# Mutating a nanobody against human TLR5

Target, from human Toll-like receptor 5 (TLR5): YKYDAYLCFSSKDFTWVQNALLKHLDTQYSDQNRFNLCFEERDFVPGENRIANIQDAIWNSRKIVCLVSRHFLRDGWCLEAFSYAQGRCLSDLNSALIMVVVGSLSQYQLMKHQSIRGFVQKQQYLRWPEDLQDVGWFLHKLSQQI

Starting nanobody: EVQLVESGGGLVQPGGSLRLSCAASGFTFSDYAMGWFRQAPGQEREFVALISWSGGRTDYSDSAKGRFTISRDNAKNTVYLQMNSLKPEDTGVYFCAAVEYIYDSSGTYDYWGQGTQVTVSS

The predicted pose of the binder on its target:
């Protein structure tokens, strides 16, 4: 695979993604970091079809990390990427899709979205912590799943 | 338009108390974590307190712990800072800030208020 993981997130969450995840995980942000990550704002080819870029990122990445916020759920491209990544995971014997819930999203709010409902029902997701003291623990746990 | 408007600052003697308020508008308040920061003249802005969107989690700086209490009322779109046992070193401009997702005590918040002056002097 070209990338260790593709990070799928709404562009509205980019500042959080950069400071919370990329700064600590991505090798281009620091040579002390572990993973070669892919994300739209840096790695997508300008002028290419956005769906083609999403599909290429999914197939060229060992893992797909979907950062599910309220902005993610309001973005049709993010939901389509989630559904497409699920299709890849069904063709592989190992799960490649990691779901991370971010922000003040309840189980009820998550269940409204058919694309993610299977993951939500099975509790197959990580949740970004409300407590600053748990951020380091979360980053370690996410790193183990990538 | 997003607005964060602080109030409740003033002059107080050492050992006294103040209650700061920050009224928020222009965004869904219950989706945001809220913080208080302070800045003394010639100093960098420093973290004071943080409260999660639900109010269930709070964090304080070492200097605030045990003396200050952050709280919120989501029905009134308001966050509060109760400051007790005030010291001259608490003097500064106090800022309210909002962020959707907590990731550290420093760093980039989405929105900031204009500040309210707190002066602790005998």
């Amino acid at each position: 695979y070209k990338y260790d993981a593709y990070l799928c997130f709404s562009s509205k969450d980019f500042t959080w993604v950069q400071n919370a995840l990329l700064k600590h995980l991505d090798t281009q942000y620091s040579d002390q970091n572990r993973f070669n990550l892919c994300f739209e704002e840096r790695d997508f080819v300008p002028g290419e079809n956005r769906i083609a870029n999403i599909q290429d990122a999914i197939w060229n990445s060992r893992k797909i990390v979907c950062l599910v916020s309220r902005h993610f759920l309001r973005d049709g491209w993010c939901l389509e990427a989630f559904s497409y990544a699920q299709g890849r995971c069904l063709s592989d014997l190992n799960s490649a899709l990691i779901m991370v819930v971010v922000g003040s999203l309840s189980q009820y709010q998550l269940m409204k979205h058919q694309s993610i409902r299977g993951f939500v029902q099975k509790q197959q997701y990580l949740r970004w912590p409300e407590d600053l003291q748990d951020v380091g623990w979360f980053l370690h746990k996410l790193s183990q799943q990538i | 338009e997003v607005q964060l408007v602080e109030s409740g600052g003033g002059l107080v003697q050492p050992g006294g108390s103040l209650r700061l308020s920050c009224a928020a508008s222009g965004f869904t308040f219950s989706d945001y974590a809220m913080g208080w920061f302070r800045q003394a003249p010639g100093q960098e802005r420093e973290f004071v307190a943080l409260i999660s969107w639900s109010g269930g989690r709070t964090d304080y700086s070492d200097s605030a712990k045990g003396r200050f209490t952050i709280s919120r009322d989501n029905a009134k779109n308001t966050v509060y800072l109760q400051m007790n046992s005030l010291k001259p070193e608490d003097t500064g401009v106090y800022f309210c800030a909002a962020v959707e997702y907590i990731y550290d005590s420093s760093g980039t918040y989405d929105y900031w208020g204009q500040g309210t002056q707190v002066t602790v002097s005998s």

The site on TLR5 includes a stretch from W128 to L132, with acidic E130 and D131, helical patches around W16 and R70, and a loop at G103 and S104. Numbering is sequential along each chain, not an antibody scheme. All structures and changes in binding here are computed, not measured.

Each design mutates the working design, the best nanobody so far.

## Design 1: R57→S/I102→R

Binder R57, in CDR2, touches target E130 and forms a salt bridge with D131. Binder I102, in CDR3, lies against target L132 and makes a backbone hydrogen bond to W128. What do serine and arginine do here?

Result: Predicted binding is stronger, and both mutations are kept. S57 rests against target D131, R102 preserves the old contacts, and binder S54 gains a backbone hydrogen bond to target E130. Neither mutation can be credited alone.

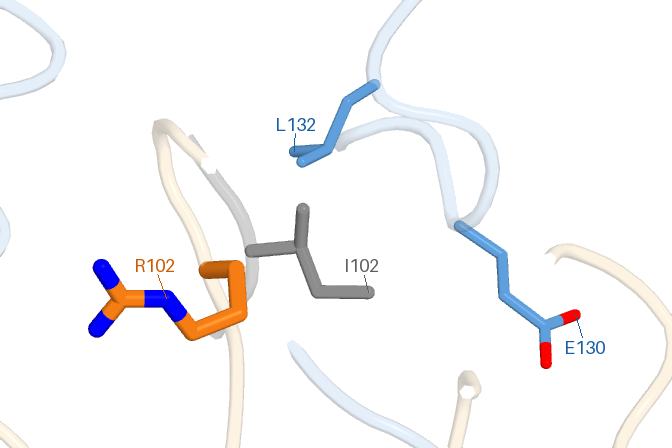
I102→R beside target E130 and L132, with the old side chain gray, the new one orange and target residues blue. The close-ups each come from a single predicted structure, whose polar contacts are dashed; the discussion ignores those that don't recur across predictions.

## Design 2: S52→T/R102→I

Binder S52 hydrogen-bonds to target E130, while R102 meets target W128 and L132. Does adding a methyl group at 52 and restoring isoleucine matter?

Result: Predicted binding is about the same, so the working design stays. Both positions keep their contacts.

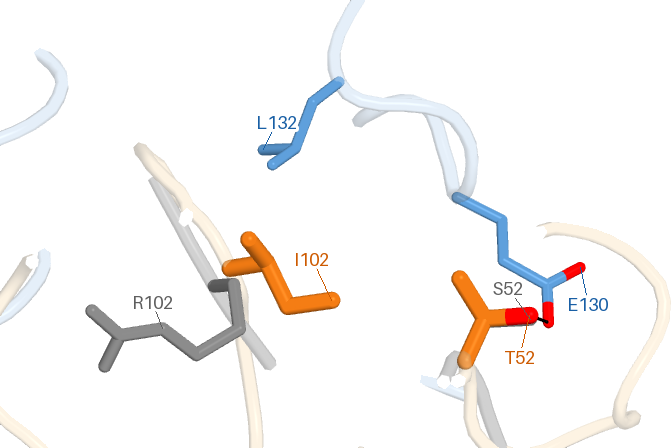
S52→T and R102→I near target E130 and L132.

## Design 3: R102→V

Binder R102 still lies against target L132. How does a short, branched valine compare?

Result: This is expected to be a stronger binder, and V102 is carried forward. The contacts do not change, but a compact, uncharged side chain may fit more easily beside the leucine.

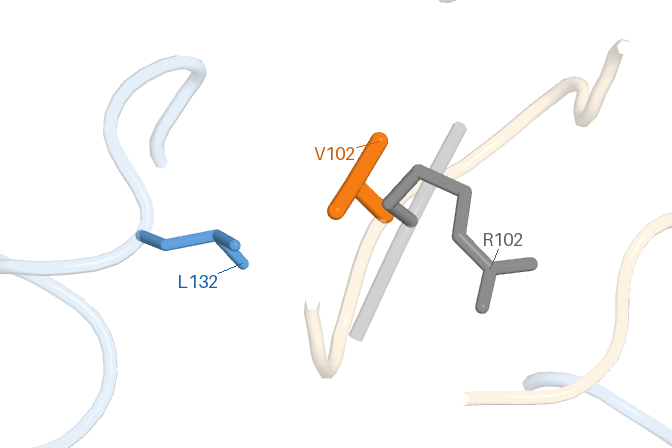
R102→V next to target L132.

## Design 4: Y101→W/V102→I

Binder Y101, in CDR3, hydrogen-bonds to target D13 and nestles against target W16, V102 and G103. The binder's own V102 touches target L132. What if both grow?

Result: Predicted binding is much weaker, and the pair is dropped. W101 loses target D13 and G103, while I102 keeps its position's contacts. Binder D31 also stops resting against target R70. Losing the tyrosine hydroxyl is a plausible cause, though it is not tested alone.

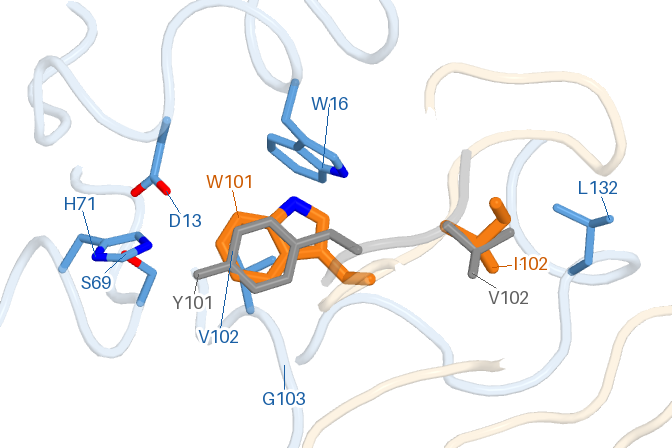
Y101→W and V102→I among target residues including D13, W16, G103 and L132.

## Design 5: D104→Y

Binder D104, in CDR3, only grazes target L132. What happens with an aromatic ring there?

Result: The design is inferior by the score and is set aside. Y104 also just brushes the leucine. Binder W53 and S57 gain contacts elsewhere, so the contacts do not explain the decline.

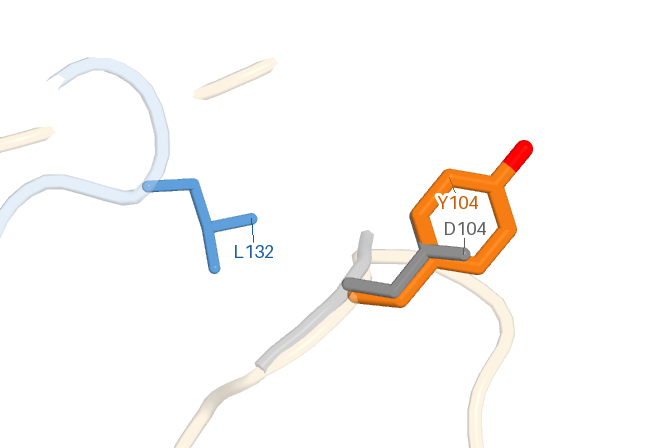
D104→Y near target L132.

## Design 6: V102→I/G107→E

Binder V102 meets target W128 and L132, whereas G107, further along CDR3, has no lasting contact. How do isoleucine and glutamate fare?

Result: A weaker binder is expected, and neither mutation is kept. E107 forms a salt bridge with target K23 and I102 reaches target E130, but binder S54 loses its backbone bond to E130. Extra bulk or the loss of glycine's flexibility may outweigh the new charge pair.

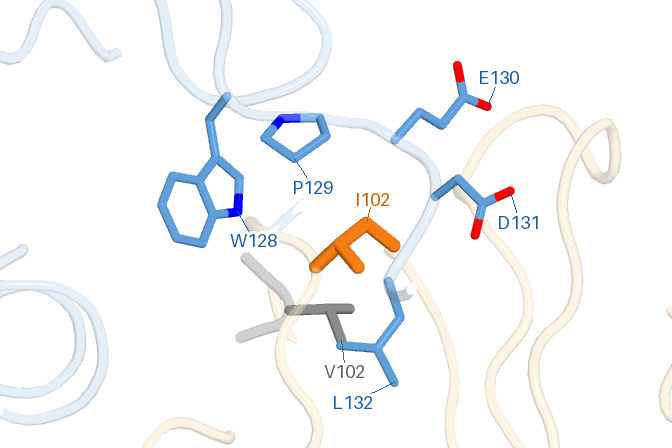
V102→I along target W128 to L132.

## Design 7: V102→I/Y103→L

Binder Y103, in CDR3, spreads across target W16, N19, A20 and W128, and binder V102 holds the backbone bond to W128. What follows from leucine at 103 with isoleucine at 102?

Result: By the score this design is far inferior, and it is discarded. L103 retains only target W16 and A20. I102 touches target E130 but loses the W128 bond, and binder S54 loses its backbone bond too. Leucine may cover this surface less well than a ring, although either mutation could contribute.

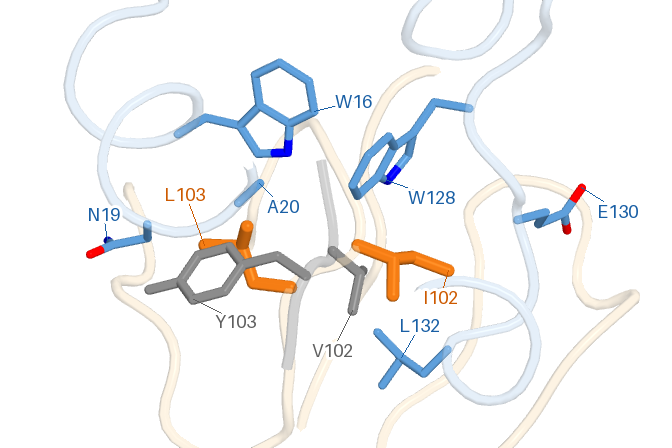
Y103→L and V102→I with target W16, N19, A20, W128, E130 and L132.

## Design 8: V102→T

Binder V102 sits against target L132, its backbone bonded to W128. What does a polar residue of similar shape do?

Result: Predicted binding is stronger, and T102 joins the working design. Both contacts persist, while binder Y103 loses touch with target W16. This does not explain the gain, though threonine may suit a partly exposed position by staying compact while offering water a hydroxyl.

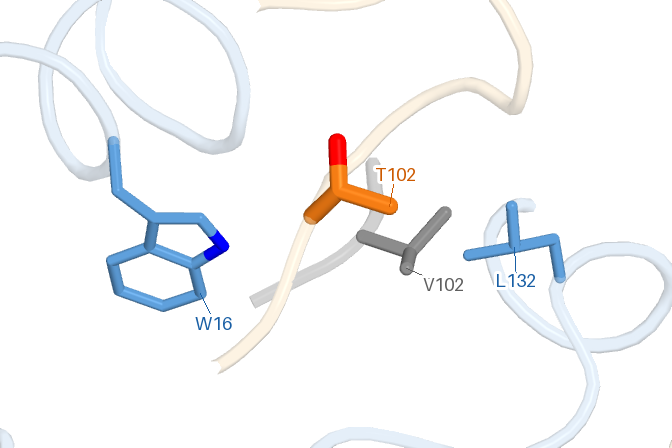
V102→T with target W16 and L132.

## Design 9: S54→R/T102→I

Binder S54, in CDR2, hydrogen-bonds to target E130, including through the backbone, and T102 touches target L132. How does arginine facing that acid fare, together with isoleucine at 102?

Result: This is expected to be a much weaker binder, so the working design stands. R54 trades the hydrogen bonds for a salt bridge with E130, and I102 keeps its position's contacts. Close hydrogen bonding may matter more here than opposite charge, but losing threonine may also cost something.

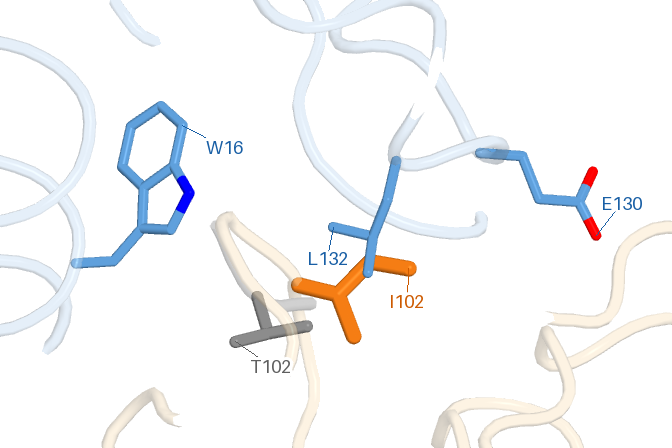
T102→I with target W16, E130 and L132.

## Design 10: E100→T/T102→I

Binder E100, in CDR3, hydrogen-bonds to target H71, while T102 meets target W128 and L132. What if 100 becomes shorter and neutral as isoleucine returns?

Result: Predicted binding is far weaker, and both mutations are left behind. T100 has no lasting contact, while I102 keeps the same partners. Removing an acid near target R70 and H71 probably hurts, though its share cannot be separated.

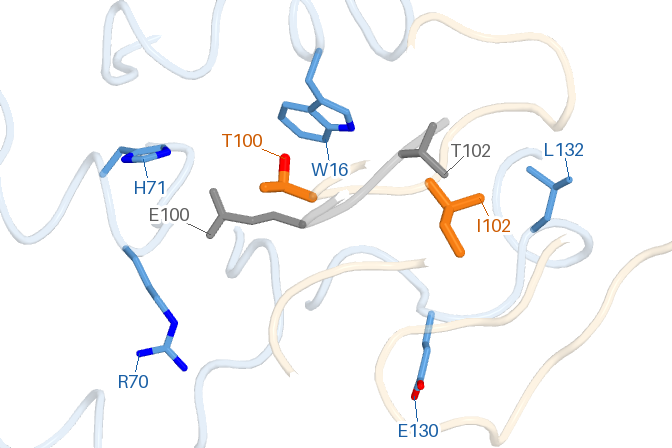
E100→T and T102→I with target W16, R70, H71, E130 and L132.

## Design 11: A33→Y/D59→L

Neither binder A33, in CDR1, nor D59, in CDR2, touches the target consistently. Do tyrosine and leucine change anything?

Result: The design is slightly superior by the score, and both mutations are carried forward. Y33 hydrogen-bonds to the backbone of target E130 and lies against E130 and L132. L59 finds no steady partner, and binder E100 loses its bond to target H71. The tyrosine contacts may help, but the mutations are only tested together.

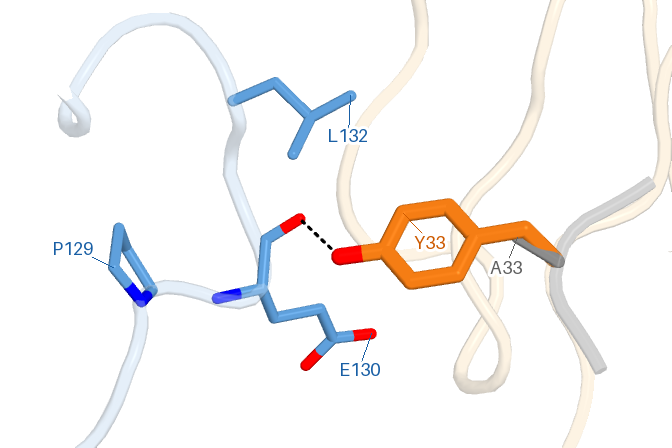
A33→Y beside target P129, E130 and L132.

## Design 12: T102→V/Y103→S

Binder T102 touches target L132, and Y103 now covers target N19 and A20. What comes of restoring valine and replacing the ring with serine?

Result: Predicted binding is slightly weaker, and the pair is not adopted. V102 keeps the same contacts, and S103 touches target A20 and W128. Binder E100 regains target H71 but loses a salt bridge with R70. Reversing Design 8 could account for the decline, so the ring may not be essential.

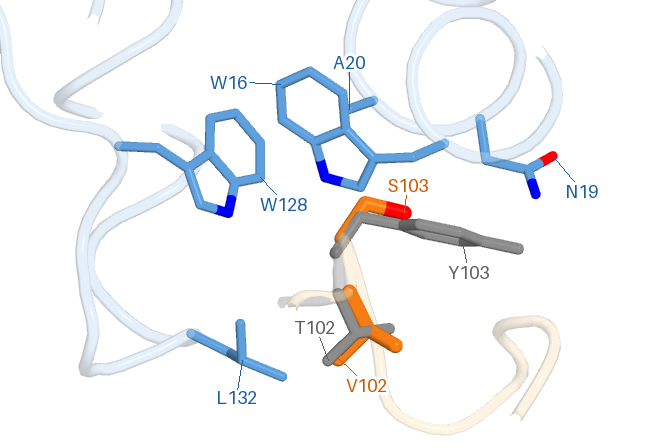
Y103→S and T102→V with target W16, N19, A20, W128 and L132.

## Design 13: S105→A

Binder S105, in CDR3, has no regular partner on the target. Does its hydroxyl matter?

Result: Predicted binding is essentially unchanged, and serine stays. A105 skims target L132, and binder Y33 gains a hydrogen bond to the backbone of target P129, without evident benefit.

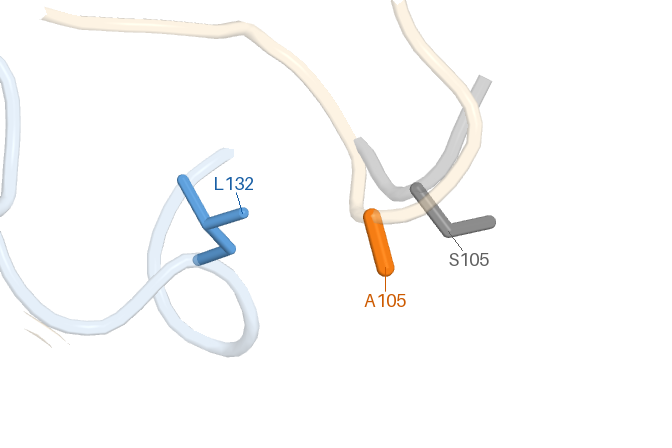
S105→A near target L132.

## Design 14: S106→E

Neighbouring binder S106 also lacks a stable contact. What does a negative charge do there?

Result: The two designs are comparable by the score, so the working design stays. E106 finds no partner either, probably because it faces solvent.

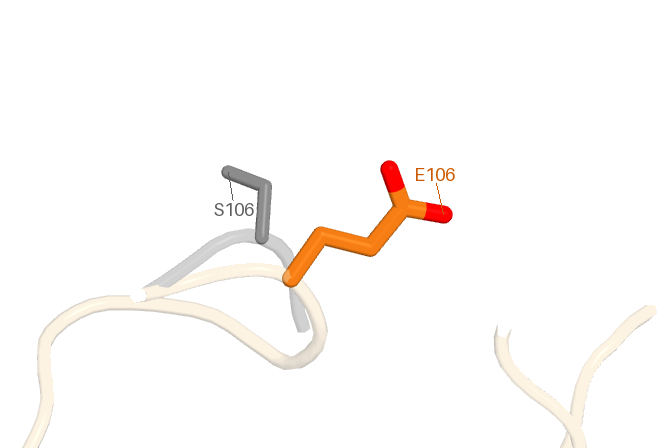
S106→E, with no target residue near enough to draw.

## Design 15: L59→D/T102→I/Y103→F

Binder L59 has no steady contact, T102 meets target W128 and L132, and Y103 covers target N19 and A20. What if 59 and 102 revert while 103 loses its hydroxyl?

Result: Binding is expected to be about equal, and none of the mutations is kept. F103 adds target H24, W128 and V135, I102 loses its backbone bond, and D59 stays unengaged. Broader ring contacts may offset a cost at 102.

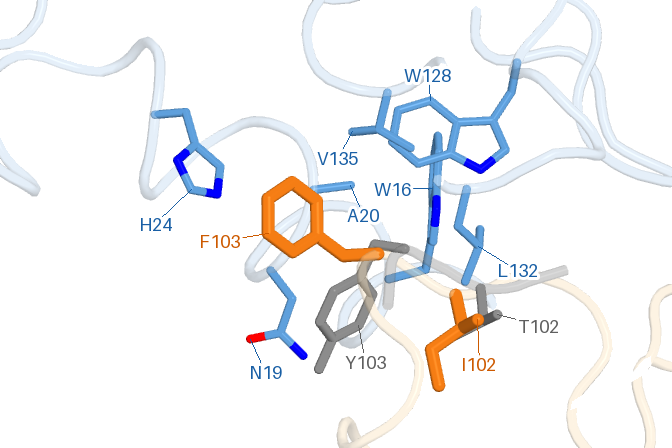
Y103→F and T102→I among target residues including N19, A20, H24, W128, L132 and V135.

## The final design

The best overall is Design 11, carrying A33→Y/R57→S/D59→L/I102→T. Its predicted binding is much stronger than that of the starting nanobody, and its interface is modelled with confidence.

Final sequence: EVQLVESGGGLVQPGGSLRLSCAASGFTFSDYYMGWFRQAPGQEREFVALISWSGGSTLYSDSAKGRFTISRDNAKNTVYLQMNSLKPEDTGVYFCAAVEYTYDSSGTYDYWGQGTQVTVSS

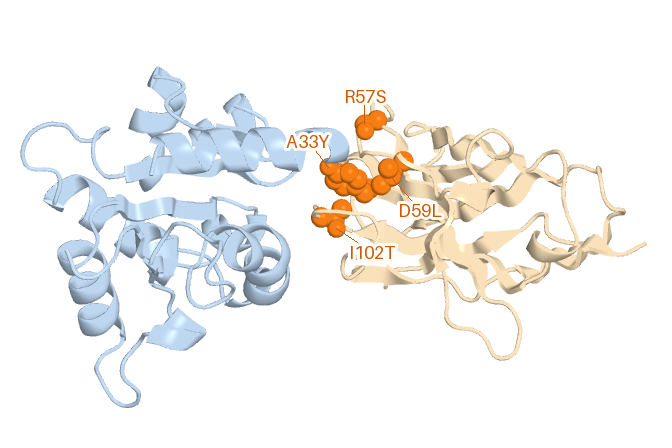
The final complex, with the target pale blue, the binder pale orange and the mutated side chains as orange spheres.

## What TLR5 wants from a binder

The predictions favor hydroxyl-bearing residues around target E130 and D131: serines at binder 52, 54 and 57, and possibly tyrosine at 33. Binder W53 and D31 also sit in the interface, near target S104, but are never varied.

In CDR3, they favor glutamate at 100 facing target R70, tyrosine at 101 bonding to target D13, and a compact residue at 102 beside target L132, with its backbone bonded to W128. Position 102 has the cleanest evidence: threonine outranks valine, which outranks arginine. Tyrosine or phenylalanine appears to suit 103, while 105 and 106 tolerate the mutations tried.

The predictions disfavor tyrosine at binder 104. They also disfavor designs with arginine at 54, threonine at 100, tryptophan at 101, leucine at 103 or glutamate at 107, although each of these also carries isoleucine at 102. A new salt bridge is no guarantee of stronger predicted binding, especially when existing hydrogen bonds are lost.